# Tuning a minibinder against a phage tail assembly chaperone

The target is a phage tail assembly chaperone from Paracoccaceae, or possibly one domain of it: MLKIIKNPTFKTSVRVFVPVDNGQTEQTFTVEFRALTRSEAASFDAVSAEGADEFLRRIVVGWEGAVDSDGDAFEYSAANLDTLIDIPFVRQALTTAYFSATSGVKAAKRGN

The starting design is an 89-residue minibinder: GLMEELITIVLKLLKIFVKADEGGSPLSESDWKSIQELLNEMAEIVGKMSDEEYKEIMKQLKKIIEDDPGMSYFLFAVELLVYTMRQHQ

Computed backbone of the complex, before any changes:
């Protein structure tokens, strides 16, 4: 039986490759994403700052396992999301994880 | 030229994503390494282009793959990644 949910949410582990001296170190946290339909994704302008940021704001709806430099919980909020998406290697990690998890063919078949 | 190089890199990235999607498997460690290397190479090439050159190449790519929904979806992902690299390089 197919239950139709236009924009389901799902959680996935996000691998972040953080720059360090002479390389990268992997850190992870759990992100909750909202899946967009193919037509909704296509409505964003991927080649402008506003479109790229708005896409990430639309798909990221929560996370766990992020800490600030003091080791305190870096909780999900709109302001904290803006902080994360301003960090290039975090943006790259979120984008890659979303598209890996949503698979183009499966997402296209689910979309409107 | 730069056009040919960019097209080649984008098609390699699309192939990695499409292969994982078709196989129903997570990206392997080797796939992740390949993606990182291709993104670094792409950032260098895109940094040598004018905005006009980049837009023309992406227009041609969209035409080539427009009948393949899987590739079109992942091309959007690649565009998002490339734009971020251009703004933060």
């Amino acid at each position: 039986m197919l239950k139709i949910i236009k924009n389901p949410t799902f959680k996935t582990s996000v691998r972040v490759f953080v720059p360090v001296d002479n390389g990268q170190t992997e850190q992870t946290f759990t992100v909750e994403f909202r899946a967009l339909t193919r037509s909704e994704a296509a409505s964003f302008d991927a080649v402008s700052a506003e479109g790229a940021d708005e896409f990430l704001r639309r798909i990221v709806v929560g996370w766990e396992g992020a800490v600030d430099s003091d080791g305190d919980a870096f909780e999900y909020s709109a302001a904290n999301l803006d902080t994360l998406i301003d960090i290039p290697f975090v943006r790259q990690a979120l984008t890659t994880a979303y598209f890996s998890a949503t698979s183009g063919v499966k997402a296209a078949k689910r979309g409107n | 030229g730069l056009m040919e190089e960019l097209i080649t890199i984008v098609l390699k990235l699309l192939k990695i994503f499409v292969k994982a999607d078709e196989g129903g498997s997570p990206l392997s460690e080797s796939d992740w390494k390949s993606i990182q290397e291709l993104l670094n190479e792409m950032a260098e090439i895109v940094g040598k282009m004018s905005d006009e050159e980049y837009k023309e190449i992406m227009k041609q790519l969209k035409k080539i793959i427009e009948d393949d929904p899987g590739m079109s979806y992942f091309l959007f992902a690649v565009e998002l990644l490339v734009y971020t690299m251009r703004q933060h390089q």

Every structure and binding effect described here comes from a computational model, and none has been measured in the lab.

The site is mostly helical. The binder's fourth helix sets F76 and L80 against a nonpolar patch around target F44, A46, F55 and F99, and runs on toward target P88 and R91. Its first helix and the following loop meet target S100 and S103, while its second helix reaches target T96 and R15.

Each round makes substitutions in the parent sequence, the best design so far, and is judged against it.

## 1. What does L39Q do?

Binder L39, in helix 2, only grazes target Q92.

Result: The prediction is about the same, so the parent sequence stays. Q39 hydrogen-bonds to target T96, and binder Q36 and T84 pick up target F17 and P88, respectively. The new bond may only repay the cost of taking glutamine out of water.

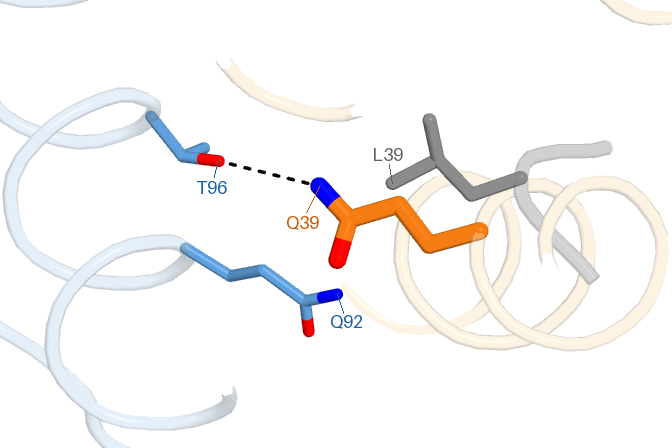
L39Q, with the old side chain in gray, the new one in orange, and target Q92 and T96 in blue. These views use one predicted model apiece and draw its polar contacts as dashes; the text goes by what most predictions agree on, which may be fewer bonds.

## 2. How does D21W fare?

Binder D21, in helix 1, rests against target S103.

Result: The modelled interaction gets weaker. The model cannot place this variant reliably, so crowding by the bulky tryptophan is only a guess.

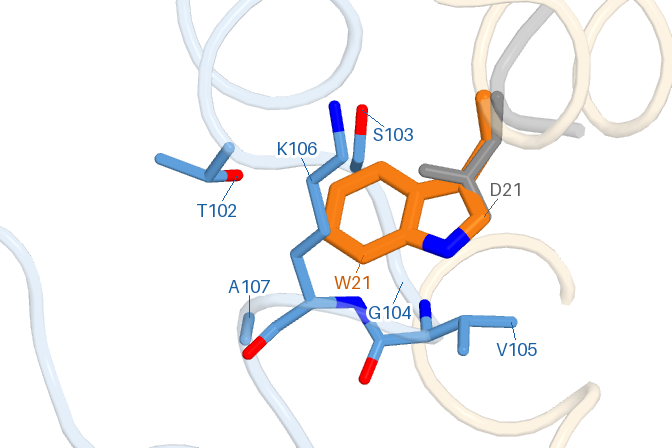
D21W overlaid on the parent's pose, beside target T102 through A107.

## 3. What happens with W32F?

Binder W32, in helix 2, lies against target T96.

Result: A predicted gain, and W32F joins the parent sequence. F32 contacts target R15 instead, while binder Q36 meets target F17 and binder T84 meets target P88. Those last contacts also appeared in round 1 without benefit, so the smaller ring's fit against the target strand is the likelier explanation.

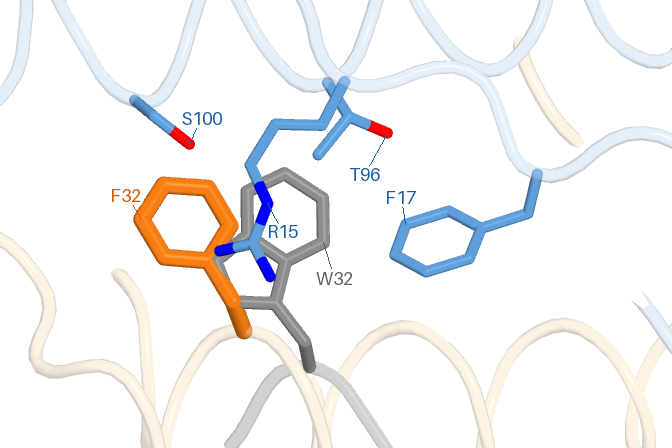
W32F among target R15, F17, T96 and S100.

## 4. What comes of S25E + L27P?

Both sit in the loop after binder helix 1. S25 has no stable target contact, and L27 touches target S100.

Result: The design is far more likely to bind, by the model, and both substitutions are kept. P27 stays against target S100, and E25 brushes target S103 and G104. Binder F32 now also reaches target F17, and binder Y83 reaches target R91. Proline may stiffen the loop in a useful shape, but neither substitution is tested alone.

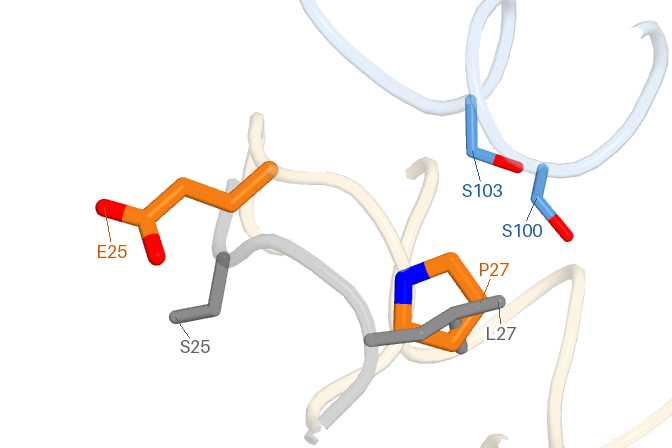
S25E + L27P near target S100 and S103.

## 5. What about P27T + H88M?

Binder P27 touches target S100, and binder H88, at the end of helix 4, touches target P88.

Result: A large predicted loss. T27 keeps the S100 contact and M88 spreads across target D86, P88 and R91, so the contacts do not explain it. A looser loop is one possibility, though the methionine could also contribute.

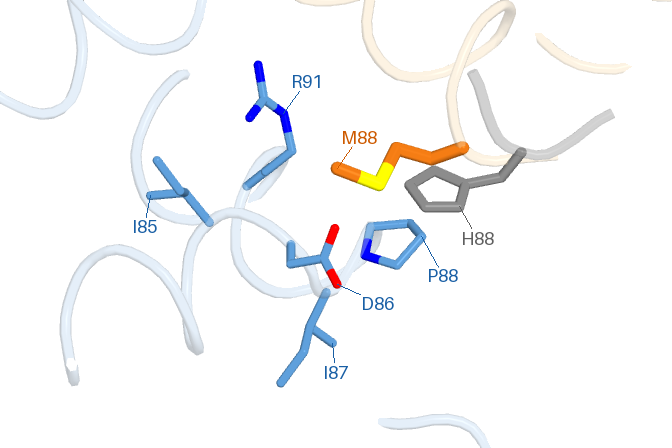
H88M beside target D86, P88 and R91.

## 6. How does P26A + K62I compare?

In the binder's loop, P26 skims target S100 and S103. K62, in helix 3, has no regular partner on the target.

Result: The modelled interaction gets much weaker, with no dependable placement. Removing the proline may relax the loop, or a nonpolar residue at position 62 may disturb the fold.

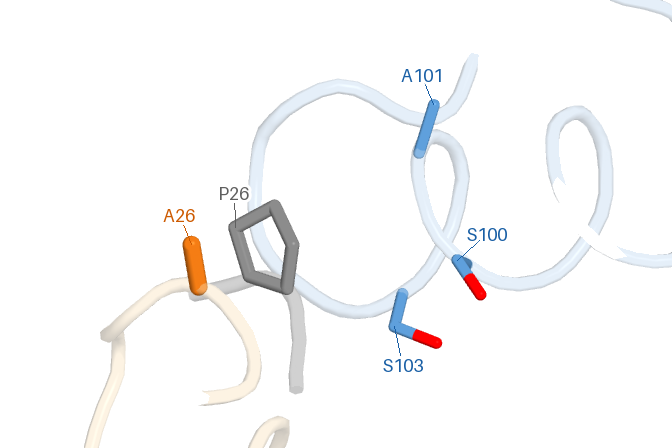
P26A overlaid on the parent's pose, near target S100, A101 and S103.

## 7. What does Y73F change?

Binder Y73, in helix 4, lies against target R38 and F99 and hydrogen-bonds to target T102.

Result: By the model, binding becomes far less likely. F73 keeps the ring contacts but loses the hydrogen bond, and binder Y83 loses target R91. Since only a hydroxyl is removed, its bond probably helps position helix 4.

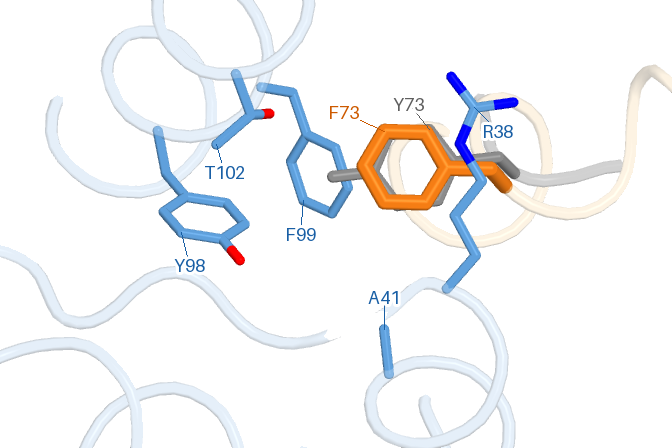
Y73F with target R38, F99 and T102.

## 8. What follows from D21A + F76I?

Binder D21 now forms a salt bridge with target R38, touches S103 and hydrogen-bonds to the G104 backbone. Binder F76 nestles among target A41, F44, A46, F55 and F99.

Result: The predicted loss is large. A21 retains only target S103, and I76 only target A41 and F99, although binder E79 gains target V47. Lost polar bonds and a poorly filled nonpolar patch could both matter.

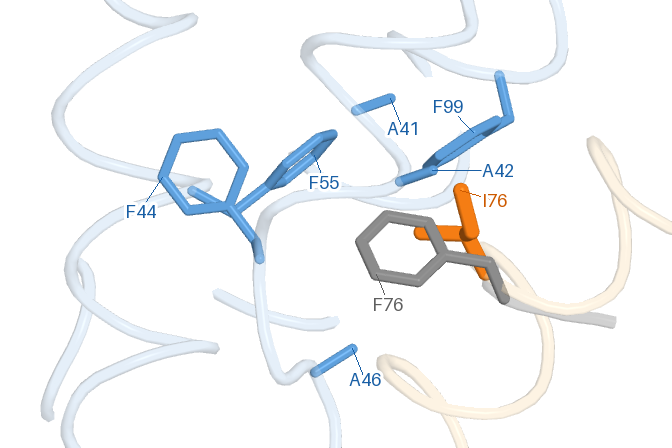
F76I among target A41, F44, A46, F55 and F99.

## 9. How does L39Q + F74H fare?

Binder L39 touches target Q92, and F74, in binder helix 4, touches target S103.

Result: The modelled interaction weakens sharply. This is despite hydrogen bonds from Q39 to target Q92 and T96, and from H74 to target S103. Binder M58 gains target V47, while binder Y83 loses target R91. L39Q was neutral in an earlier parent, so suspicion falls on F74H.

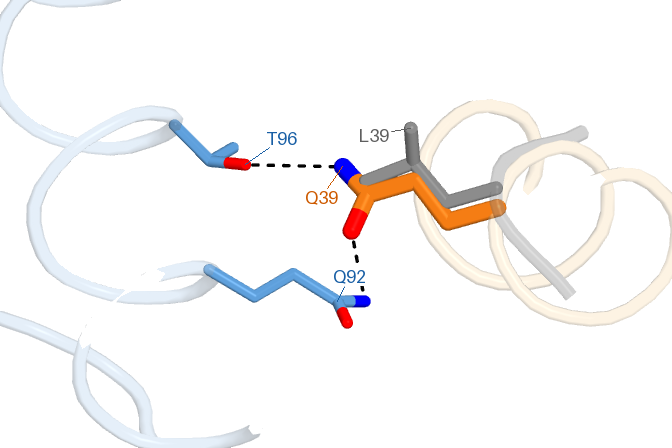
L39Q beside target Q92 and T96.

## 10. What happens with E29L + N40S?

In binder helix 2, E29 forms a salt bridge with target R15, and N40 just reaches target Q24.

Result: The variant is much less likely to bind, by the model, and its position is uncertain. Leucine cannot pair with arginine's charge, a plausible cause, though N40S may share the responsibility.

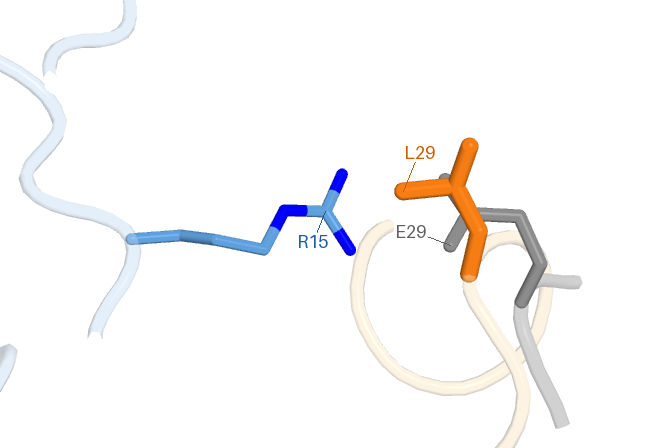
E29L overlaid on the parent's pose, beside target R15.

## 11. What does A20I + E29M do?

Binder A20, in helix 1, lightly touches target S103 and G104. Binder E29 pairs with target R15.

Result: A large predicted loss, with no reliable bound arrangement. Both replacements of E29 remove its charge, suggesting that the salt bridge matters. Neither comes alone, however, and isoleucine might crowd the target loop.

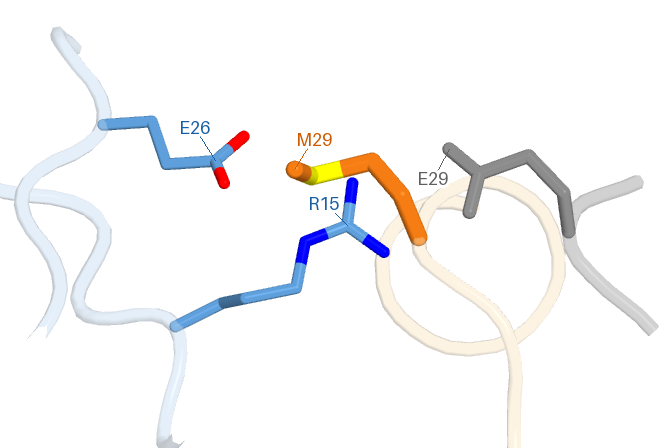
E29M overlaid on the parent's pose, near target R15 and E26.

## 12. What about V82L?

Binder V82 sits in helix 4 without a lasting target contact.

Result: The modelled interaction is essentially unchanged, and the parent sequence stays. L82 also stays off the target, which probably explains the tolerance. Binder Y83 loses target R91, so that contact alone seems to count for little.

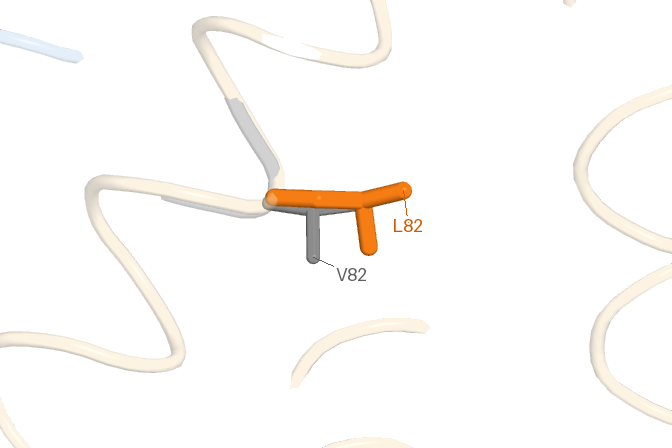
V82L, with no target residue close enough to draw.

## 13. How does A20L + E79W compare?

Binder A20 grazes target S103 and G104, while E79, in binder helix 4, skirts target A46 and V47.

Result: The model makes binding far less likely and gives no trustworthy placement. Both substitutions add bulk at the edge of the interface, where there may be too little room.

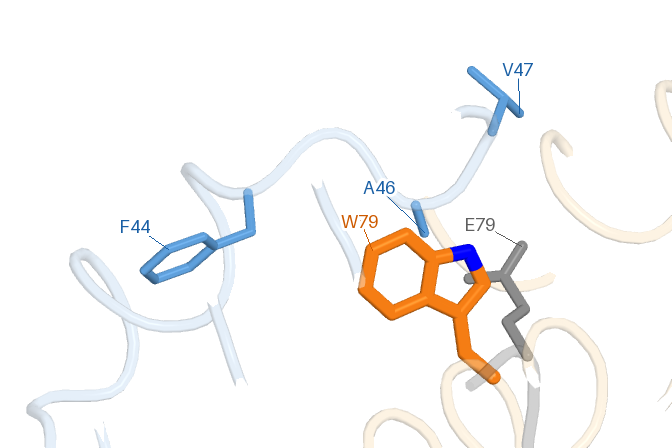
E79W near target F44, A46 and V47.

## 14. What comes of Q87R + H88F?

At the end of binder helix 4, Q87 has no settled target contact and H88 leans on target P88.

Result: The modelled interaction gets stronger, and both substitutions enter the parent sequence. R87 forms salt bridges with target D53 and D86, despite the like charge of target R91 nearby. F88 covers target D86, P88 and R91. Charge pairing and a broad nonpolar ring may both help, but their shares are unknown. Methionine reached the same residues in round 5, so those contacts do not guarantee a gain.

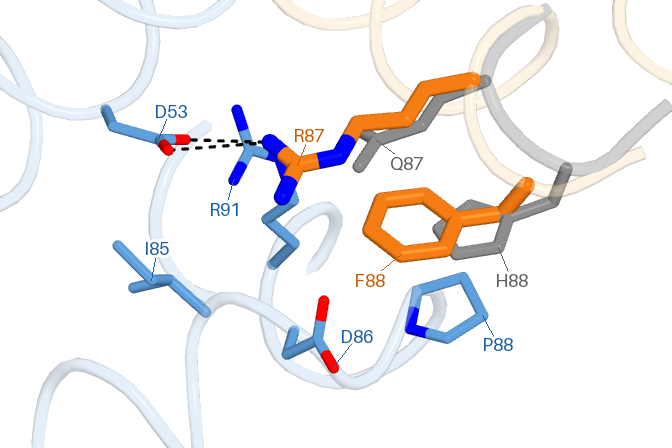
Q87R + H88F with target D53, D86, P88 and R91.

## 15. What does F74H do alone?

Binder F74 rests against target S103.

Result: A large predicted loss. H74 hydrogen-bonds to target S103, and binder Y83 loses target R91. This supports the suspicion from round 9. Phenylalanine's nonpolar ring probably provides packing, at the interface or within the binder, that a hydrogen bond cannot replace.

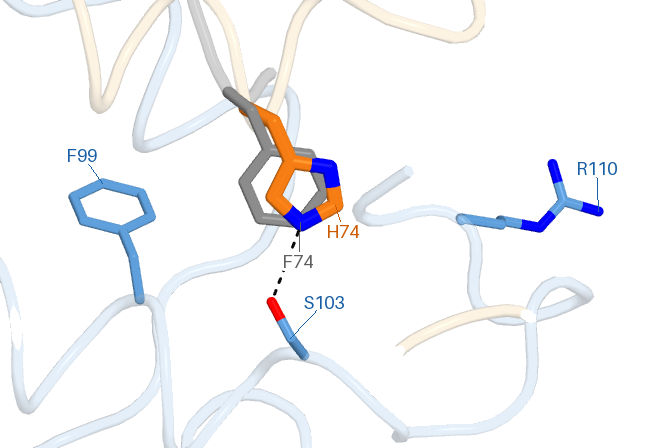
F74H near target F99, S103 and R110.

## 16. How does E41Q + Y73F fare?

Binder E41, in helix 2, makes no consistent target contact. Binder Y73 touches target F99 and hydrogen-bonds to T102.

Result: The modelled interaction gets much weaker. F73 touches both target residues but cannot make the bond. Binder M58 gains target V47, and binder Y83 loses target R91. Given round 7, the missing hydroxyl is the likely cause.

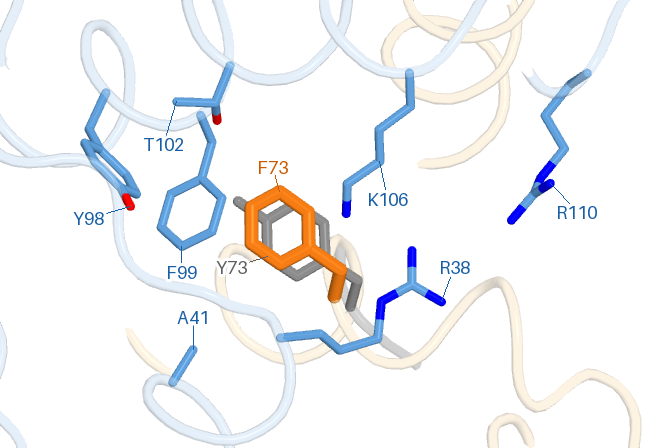
Y73F among target R38, Y98, F99 and T102.

## 17. What happens with P26A + Q36M?

Binder P26 brushes target S100 and S103, and Q36, in binder helix 2, lies against target F17.

Result: The design is far less likely to bind, by the model, which cannot settle on a bound position. Both variants containing P26A lose heavily, hinting that loop shape matters, although each carries another substitution.

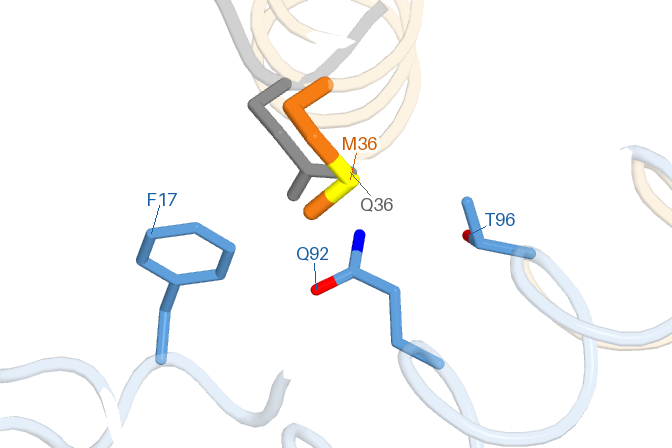
Q36M near target F17, Q92 and T96.

## 18. What follows from D21A + Y73F?

Binder D21 touches target S103 and hydrogen-bonds to the G104 backbone. Binder Y73 touches target F99 and hydrogen-bonds to T102.

Result: The predicted loss is large, and the complex is too uncertain to read contacts from. Neither new side chain can make the old hydrogen bond. Y73F was damaging alone, so the cost of D21A remains unclear.

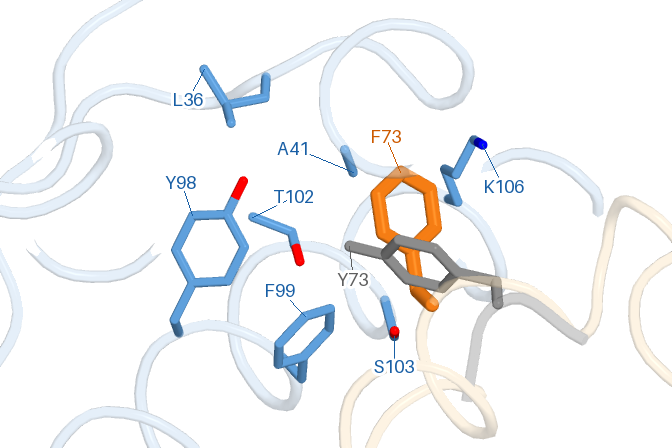
Y73F beside target Y98, F99, T102 and S103.

## 19. What does D21Y + L39S do?

Binder D21 engages target S103 and the G104 backbone, while binder L39 touches target Q92.

Result: The modelled interaction weakens greatly, with no clear placement. As with D21W, a large ring may fit poorly against the target loop. Serine may also give up useful packing at position 39.

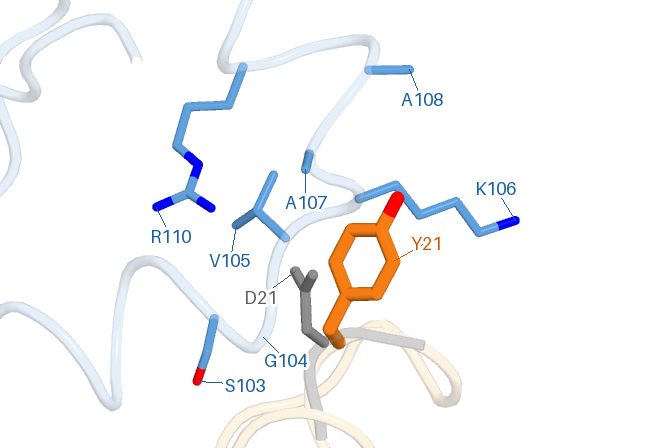
D21Y near target S103 through A108 and R110.

## What this target wants from a binder

The best design comes from round 14 and carries S25E + L27P + W32F + Q87R + H88F. By the model, it is far more likely to bind than the starting design, and its interface is predicted with confidence.

Final sequence: GLMEELITIVLKLLKIFVKADEGGEPPSESDFKSIQELLNEMAEIVGKMSDEEYKEIMKQLKKIIEDDPGMSYFLFAVELLVYTMRRFQ

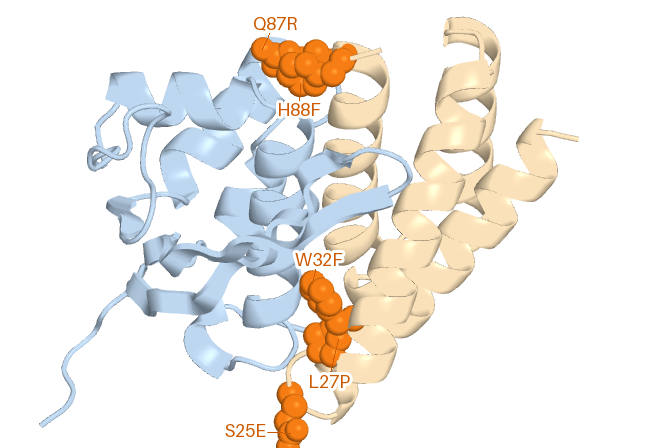
The final complex, with the target in pale blue, the binder in pale orange, and side chains that differ from the start as orange spheres.

The predictions favor a largely nonpolar face on binder helix 4. Binder F76, A77, L80 and L81 cover the patch around target F55, T95 and F99. Binder Y83 and T84 add hydrogen bonds to the target's A49 backbone and R91. Of these binder positions only 76 is varied, so the others' importance is inferred from the structure.

The clearest preferences come from single substitutions in the binder: tyrosine over phenylalanine at 73, phenylalanine over histidine at 74, and phenylalanine over tryptophan at 32. Paired substitutions favor E25 with P27 in the loop, and positive R87 with aromatic F88 near target D53, D86 and P88. With less certainty, the predictions support keeping binder P26, an acidic residue at 29 opposite target R15, and the small, acidic D21 beside target G104.

They disfavor a bulky ring at binder position 21, and possibly added bulk at 20 or 79. They also caution against trading nonpolar packing for a new hydrogen bond, which brings no predicted gain at position 39 and a large predicted loss at 74.